Tuning a minibinder against an acyl-coenzyme A thioesterase

The target is acyl-coenzyme A thioesterase 1-like isoform X1 from Poecilia latipinna.

Target sequence: MALDYLTCKYTMETGKIVEQDYFEMAYKFLQKHPKVLGSRIAMLGLSLGTSVILKIAVHSQIMKLRCAVCVSGSHVQPMDGFLKEILDYFSKNSGNTHFTKDNEVVWRDLLLPIPTDLSLKVDVGKLQCPLMLVVGEDDQNWCAYESAMDVSFLTLKSS

Starting binder, the initial reference: SEELERELEDQAVERTLRALFELLNVDSDGLRLHTVVVERRPDGTLVARVFRIIVKDGKITIRAV

This is the structural model for those sequences.
């Protein structure tokens, strides 16, 4: 059940940014559906969807996910809020990109270096469901590898 | 046994990755990935397992880090 696909398509088609209540309504609908095992609802997020799903998996009192799968993206969230606030941060800071030696724009640097300040990151120690991060070694849009390694490191500190 | 548990974990990771590649309709051949799996043990502690994944010729090679 990949709710994140629907949010990307909705925003592209309507120009509106999906709020947290949308995900909570969709979750409640699925829980009550006769063909859905209500205790086995999972989420899949891609790139920006990772930021959303990590907040849900740590903070949501309504959405009790069976597991979360995140492809690319980062656990770094230097702002408080949800999808709109994350997008506003990237828009505000888009001038902080740089070029590779091959003249390619490198977006991954917007969230580097990975901060040591835990208030700038999702609180992994409060994770409410199993999490799987899938990251490419060379991701130029996200510091995904570095973020995933920091998540692993943070689990040691919270134990 | 620990070897059986590790084999089952590798199989679960592989099944998840294959399902993910199919769902996303991605040509996975040649991908080099890392996967971090975080779960809470019954005693309340968080544990992370890190895997290096190489996809080539339809084969997914998984190596714990």
């Amino acid at each position: 059940m990949a709710l994140d696909y629907l949010t990307c398509k909705y925003t592209m088609e309507t120009g509106k940014i999906v709020e947290q209540d949308y995900f909570e309504m969709a979750y409640k609908f699925l829980q009550k559906h006769p063909k859905v095992l209500g205790s086995r609802i999972a989420m899949l997020g891609l790139s920006l969807g990772t930021s959303v799903i990590l907040k849900i998996a740590v903070h949501s009192q309504i959405m009790k996910l069976r597991c979360a799968v995140c492809v690319s993206g980062s656990h770094v969230q230097p702002m408080d809020g949800f999808l709109k606030e994350i997008l506003d941060y990237f828009s505000k800071n888009s001038g902080n990109t740089h070029f590779t030696k091959d003249n390619e724009v490198v977006w991954r640097d917007l969230l580097l270096p990975i901060p040591t300040d835990l208030s700038l990151k999702v609180d992994v120690g409060k994770l409410q469901c199993p999490l799987m991060l899938v990251v490419g070694e060379d991701d130029q849009n996200w510091c995904a590898y570095e973020s995933a390694m920091d998540v692993s490191f943070l689990t040691l500190k919270s134990s | 046994s620990e070897e059986l548990e590790r084999e089952l974990e590798d199989q679960a990771v592989e099944r998840t990755l294959r399902a993910l590649f199919e769902l996303l309709n991605v040509d996975s051949d040649g991908l080099r990935l890392h996967t971090v799996v975080v779960e809470r043990r019954p005693d309340g502690t968080l544990v992370a397992r890190v895997f290096r994944i190489i996809v080539k010729d339809g084969k997914i090679t998984i190596r714990a880090v």

All structures and changes in binding here come from a computer model judging predicted interfaces, not from measurement.

Problem. On the binder's first strand, Arg32 forms a salt bridge with the target's Glu137, while His34 hydrogen-bonds backbone to backbone with its Val135 and touches its Glu137, Tyr145 and Met149. Binder Val50, on the second strand, also meets Met149. What follows from changing arginine 32 to phenylalanine, histidine 34 to asparagine and valine 50 to glutamate?

Solution. Predicted affinity decreases. Asn34 and Glu50 gain hydrogen bonds to the target's Glu137 and Ser152, respectively, but these apparently cannot repay the lost salt bridge and Met149 packing.

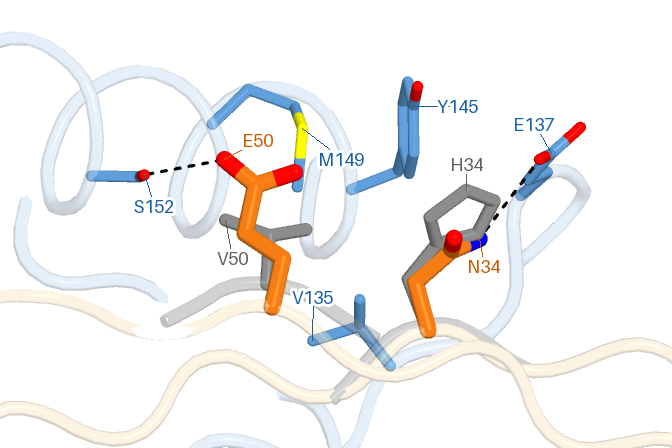
Histidine 34 to asparagine and valine 50 to glutamate near target Glu137, Met149 and Ser152, with old side chains gray, new ones orange and target residues blue. Only one of the repeated predictions is pictured each time, with dashes for its possible hydrogen bonds; the text counts only contacts that most of the models share.

Problem. Along the binder's strands, Val38 rests against the target's Leu127 and Thr155 and pairs with its Leu131 backbone. Arg40 hydrogen-bonds to the target backbone at Gly125 and Leu127, and Leu46 touches Gly125 and Thr155. How does a mutant fare with valine 38 to asparagine, arginine 40 to glutamine and leucine 46 to histidine?

Solution. It scores far below the reference, and the model cannot place it reliably. Making two hydrophobic contacts polar while shortening the arginine may undo this end of the interface.

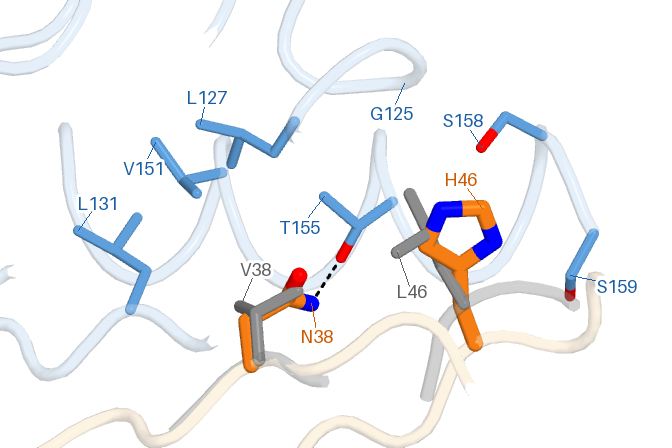
Valine 38 to asparagine and leucine 46 to histidine near target Gly125, Leu127 and Thr155.

Problem. The binder's helical Val13 grazes the target's Met132, and its second-strand Ala48 sits against target Ser152 and Thr155. What about valine 13 to alanine, valine 38 to alanine and alanine 48 to arginine?

Solution. The modelled interface deteriorates sharply. Arg48 hydrogen-bonds to Ser152, but Ala13 has no lasting contact and Ala38 keeps only its backbone pairing. The missing valine packing is a plausible cause.

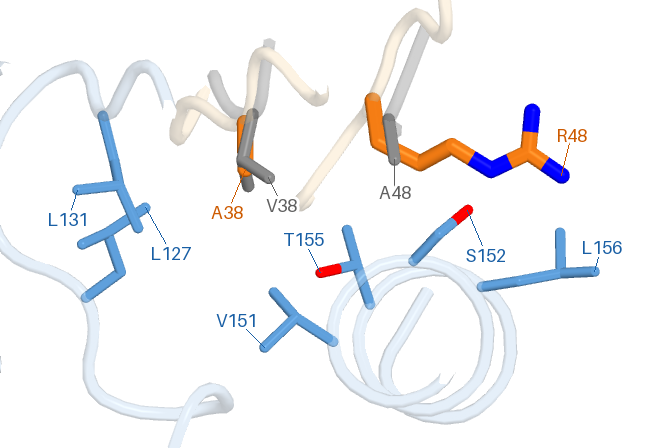
Valine 38 to alanine and alanine 48 to arginine near target Leu127, Ser152 and Thr155.

Problem. Neither the binder's strand residue Glu39 nor its loop residue Ala64 holds the target. What happens with glutamate 39 to arginine, alanine 64 to proline and, facing target Ser152 and Thr155, alanine 48 to asparagine?

Solution. The set is predicted to be beneficial, and all three mutations enter the reference. Asn48 hydrogen-bonds to both target hydroxyls and the Ser152 backbone, while Arg39 and Pro64 stay out of contact. An amide matching this polar patch is the likeliest explanation, though it is not tested alone.

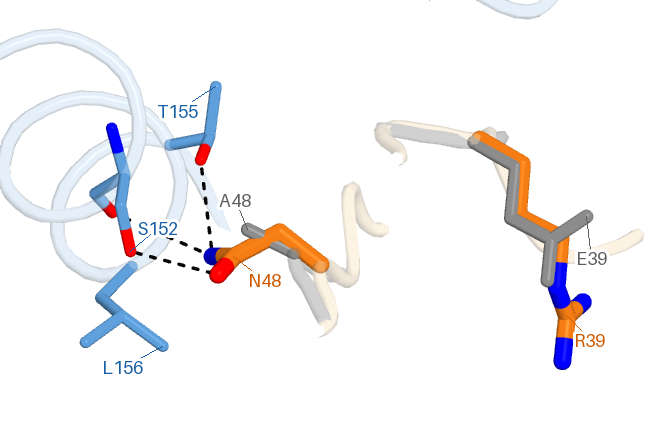
Alanine 48 to asparagine and glutamate 39 to arginine, with target Ser152, Thr155 and Leu156.

Problem. Leu33, on the binder's first strand, leans on the target's Val135. Does leucine 33 to isoleucine matter?

Solution. It is predicted to be neutral, so the reference stands. Ile33 only brushes target residues Val134 to Gly136, suggesting that close packing here contributes little.

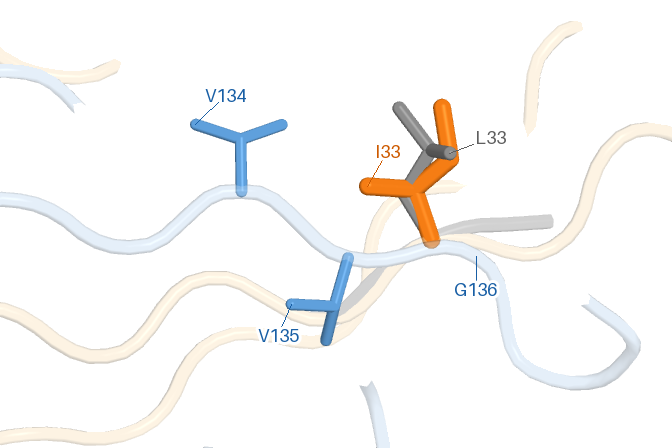
Leucine 33 to isoleucine beside target Val134, Val135 and Gly136.

Problem. Binder Val36 pairs with the target's Leu133 backbone and touches that leucine, Ala148 and Ser152. Val38 lies further along the strand, and Asn48 bonds to the target helix. What comes of valine 36 to isoleucine, valine 38 to isoleucine and asparagine 48 to valine?

Solution. Predicted affinity decreases steeply, and the binder docks differently. Ile38 now pairs with the target's Val135 and Glu137 instead of Leu131, and Val48 loses contact. Extra bulk and the missing amide may together disfavor the original strand alignment.

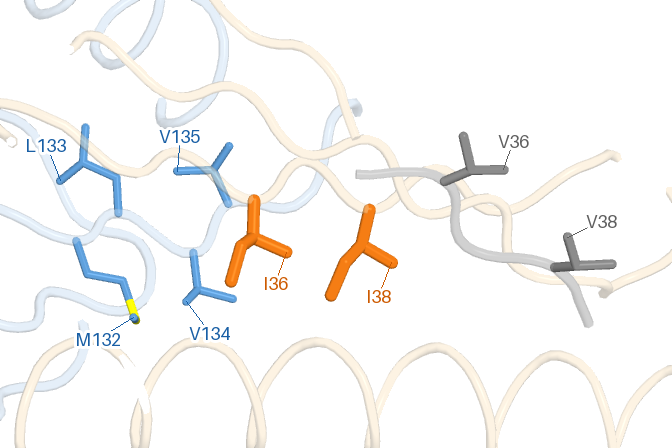
Valine 36 and valine 38 to isoleucine beside target Met132 to Val135, with the old binder overlaid on the new pose.

Problem. Binder Leu33 still rests on target Val135. What if it shrinks, with leucine 33 to valine?

Solution. The mutation is predicted to be harmless, though no gain, and is not kept. Like isoleucine, valine merely skims the target strand, so the exact hydrophobic shape seems unimportant.

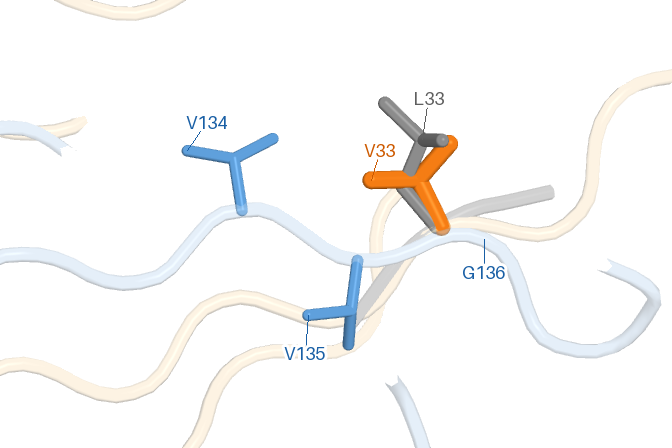
Leucine 33 to valine beside target Val134, Val135 and Gly136.

Problem. Leu20, in the binder's helix, meets the target's Leu44 and Val71. Binder His34 now hydrogen-bonds to target Glu137, and Val38 contacts Leu127 and Thr155. How do leucine 20 to methionine, histidine 34 to phenylalanine and valine 38 to tryptophan perform?

Solution. The mutant scores far below the reference. Met20 trades target Leu44 for Val134, and Phe34 loses the Glu137 hydrogen bond. Trp38 reaches more of the target, but binder Arg40 and Leu46 lose contacts, hinting that it crowds its neighbors.

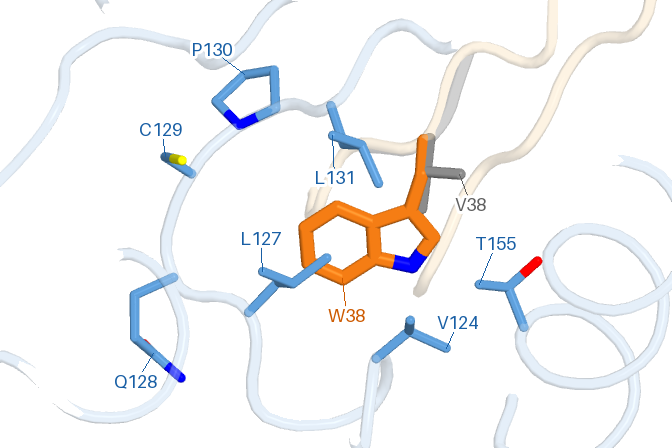
Valine 38 to tryptophan among target Leu127, Cys129, Pro130, Leu131 and Thr155.

Problem. Binder Leu20 and Val36 supply hydrophobic contacts, and Asn48 bonds to target Ser152 and Thr155. What is the effect of leucine 20 to phenylalanine, valine 36 to threonine and asparagine 48 to aspartate?

Solution. Together they are predicted to be strongly deleterious. Phe20 retains the leucine's partners, but Thr36 loses its side-chain packing and Asp48 bonds only to Ser152. Threonine's hydroxyl probably suits the hydrophobic spot poorly, and aspartate lacks the amide's hydrogen-bond donor.

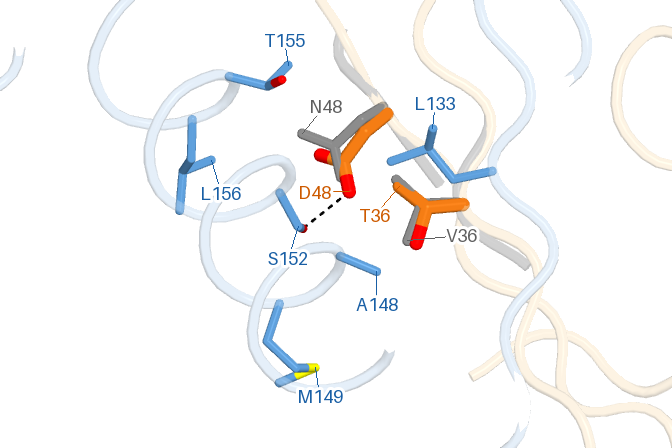
Valine 36 to threonine and asparagine 48 to aspartate near target Leu133, Ala148, Ser152 and Thr155.

Problem. The binder's helical Leu24 touches target Leu46, while its Leu33 meets Val135 and its Val38 meets Leu127 and Thr155. What results from leucine 24 to phenylalanine, leucine 33 to methionine and valine 38 to phenylalanine?

Solution. The modelled interface deteriorates. Phe24 and Met33 keep the old partners, and Phe38 reaches further, to the target's Leu133 and Val151 among others. Yet binder Leu20, Val36 and Val50 lose contacts, so local bulk may spoil the wider fit.

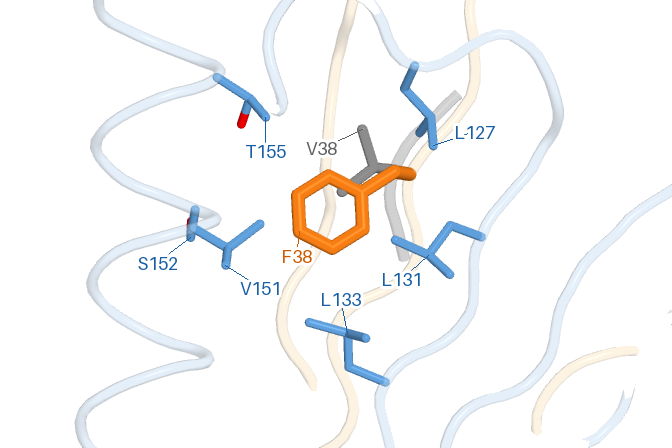
Valine 38 to phenylalanine among target Leu127, Leu133, Val151 and Thr155.

Problem. Binder Leu20 lies on the target's Leu44 and Val71. What does leucine 20 to isoleucine do alone?

Solution. Predicted affinity is about unchanged, and leucine stays. Ile20 keeps Val71 and exchanges Leu44 for the target's Val69, apparently an even trade within a hydrophobic patch.

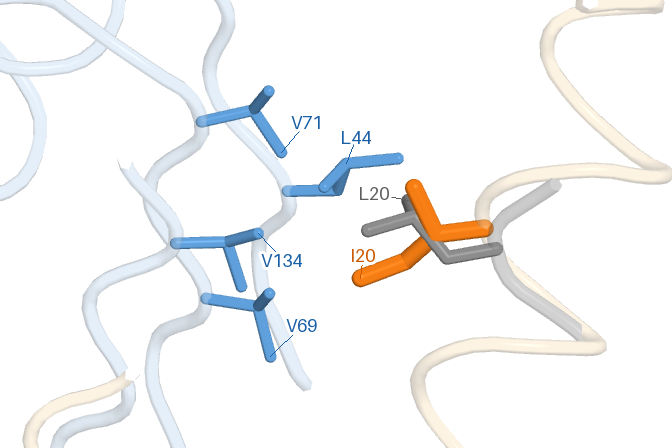
Leucine 20 to isoleucine near target Leu44, Val69 and Val71.

Problem. Consider again binder Leu33, against target Val135. How does leucine 33 to glutamate compare?

Solution. This one is predicted to be harmful. Glu33 touches the target's Val135 and Gly136 without forming a salt bridge, and binder Val36 and Val50 lose packing. The position seems to tolerate a change of shape better than a negative charge.

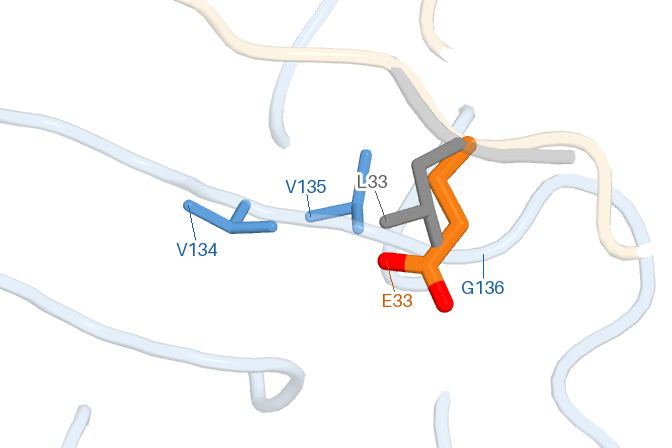
Leucine 33 to glutamate beside target Val135 and Gly136.

Problem. Thr35, on the binder's first strand, contacts the target's Met132. What does threonine 35 to valine bring?

Solution. Predicted affinity increases, and the mutant becomes the reference. Val35 keeps Met132 and adds the target's Val134. Replacing a hydroxyl with a methyl group probably suits these nonpolar neighbors.

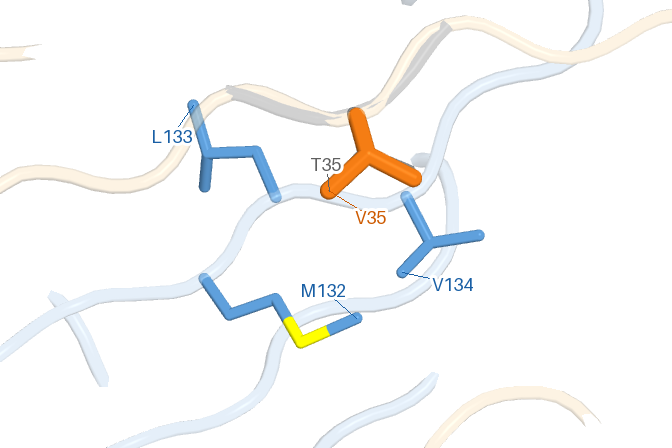
Threonine 35 to valine beside target Met132 and Val134.

Problem. Binder Leu20 still faces target Leu44 and Val71. What happens with leucine 20 to tyrosine?

Solution. The mutation is predicted to be very harmful. Tyr20 makes no lasting contact, and the binder's helical Thr16, Leu17 and Leu24 lose contacts too. A large ring with a polar tip likely dislodges the helix from the hydrophobic patch.

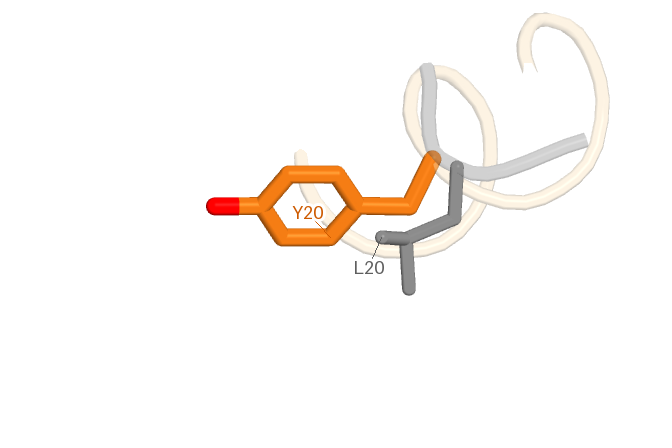
Leucine 20 to tyrosine, with the old binder overlaid on the new pose and no target residue near enough to draw.

Problem. Binder Val13 skims target Met132, while Leu20 and Val38 keep their hydrophobic partners. What about valine 13 to leucine, leucine 20 to histidine and valine 38 to leucine?

Solution. Predicted affinity falls a long way. Leu38 retains the valine's contacts, but Leu13 and His20 do not engage the target. The helix loses the same contacts as with tyrosine, which casts suspicion on the polar ring at position 20.

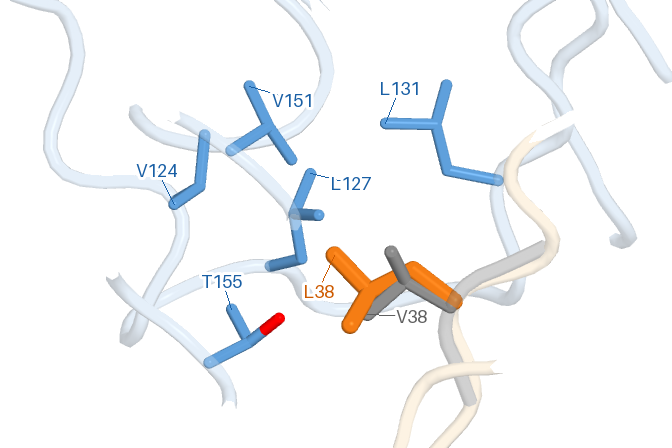
Valine 38 to leucine near target Leu127, Leu131 and Thr155.

Problem. Binder Arg32 now pairs with the backbone of target Glu137, His34 bonds to that same residue, and Val38 touches Leu127 and Thr155. How do arginine 32 to serine, histidine 34 to glutamine and valine 38 to alanine fare?

Solution. The mutant scores below the reference. Ser32 and Gln34 preserve the old contacts, whereas Ala38 no longer reaches Leu127, and binder Val36 and Val50 lose packing. The shortened side chain at 38 is again a suspect.

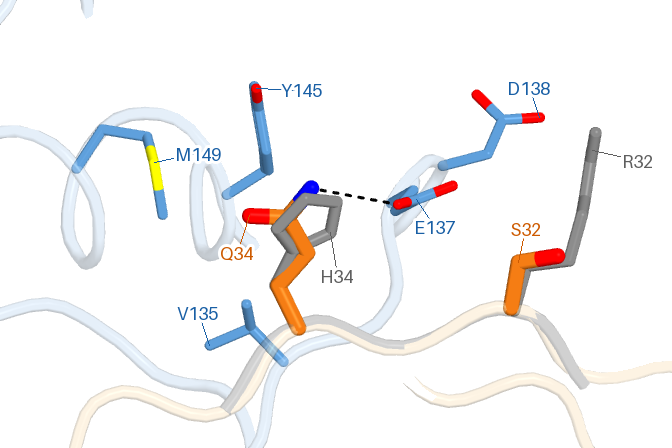
Histidine 34 to glutamine and arginine 32 to serine near target Glu137, Tyr145 and Met149.

Problem. Binder His34 touches target Glu137, Tyr145 and Met149, and Val35 touches Met132 and Val134. Phe51, on the binder's second strand, has no stable target contact. What follows from histidine 34 to tryptophan, valine 35 to threonine and phenylalanine 51 to arginine?

Solution. The modelled interface improves, and all three are carried forward. Trp34 keeps the Glu137 hydrogen bond and Tyr145 packing but loses Met149. Thr35 gives up Val134, Arg51 stays out of contact, and binder Arg32 and Arg52 release Glu137. The contacts do not explain the gain, though tryptophan's broad ring may fit well against Tyr145.

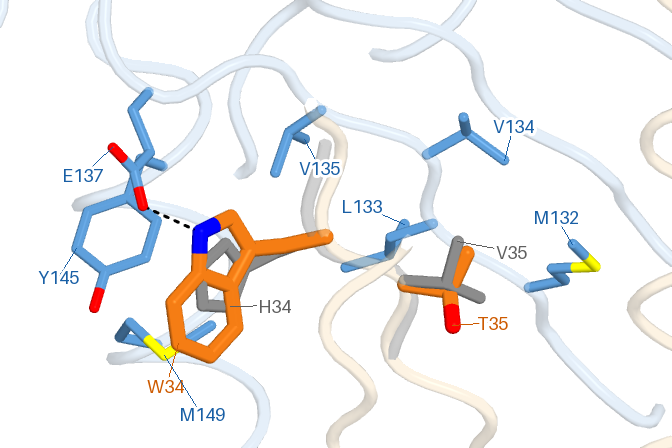
Histidine 34 to tryptophan and valine 35 to threonine near target Met132, Val134, Glu137 and Tyr145.

Problem. The binder's helical Leu17 lies on target Met132 and Val134, Arg32 now grazes Gly136, and Val38 meets Leu127 and Thr155. What comes of leucine 17 to lysine, arginine 32 to glutamate and valine 38 to methionine?

Solution. The combination is predicted to be highly deleterious. Lys17 loses Val134, Glu32 still barely reaches the target, and Met38 adds target Val124 and Leu131. Placing a charge on a hydrophobic surface may be costly, although the three effects cannot be separated.

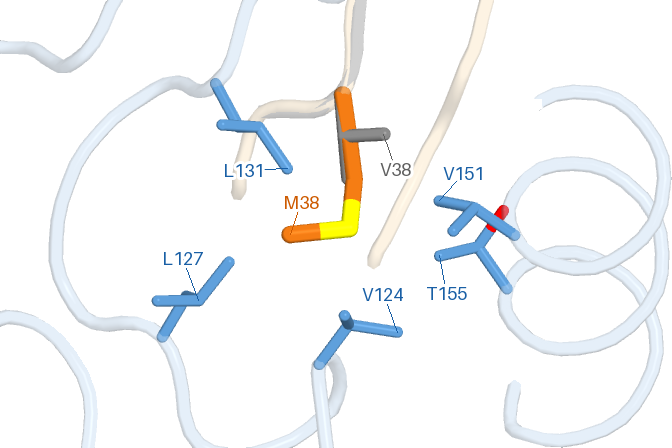
Valine 38 to methionine near target Val124, Leu127, Leu131 and Thr155.

The best design is the reference carrying Trp34, Arg39, Asn48, Arg51 and Pro64, with position 35 back at threonine. It scores far above the start, and its interface is predicted with confidence.

Final sequence: SEELERELEDQAVERTLRALFELLNVDSDGLRLWTVVVRRRPDGTLVNRVRRIIVKDGKITIRPV

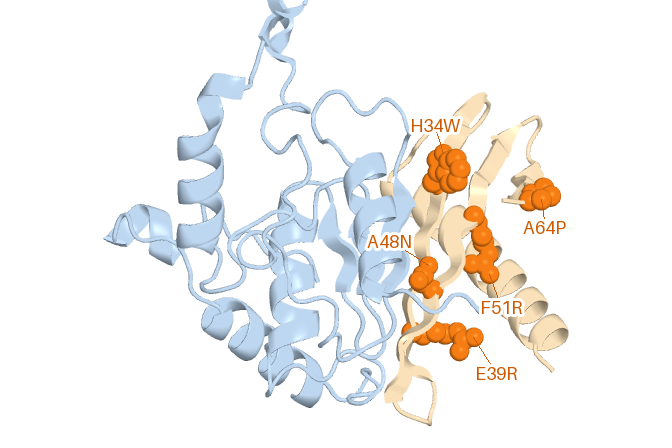
The final complex, with the target pale blue, the binder pale orange and side chains that differ from the start as orange spheres.

The predictions favor a binder strand paired through positions 34, 36 and 38 with the target's Val135, Leu133 and Leu131. Valine is preferred at 36 and 38: every mutant replacing either scores lower, although always alongside other mutations. The best design has a hydrogen-bonding aromatic at 34 for target Glu137 and Tyr145, and asparagine at 48 for target Ser152 and Thr155. It retains Arg40 against the target's loop backbone, with Leu46 and Val50 as flanking hydrophobic contacts. At 35, valine improves on threonine when tested alone, but remains untried beside Trp34.

On the binder's helix, the model favors leucines at 17 and 24, and leucine or isoleucine at 20, covering the target's hydrophobic strands. Position 33 accepts leucine, isoleucine or valine. The predictions argue against polar rings at 20, glutamate at 33, and enlarging position 38 simply to touch more of the target.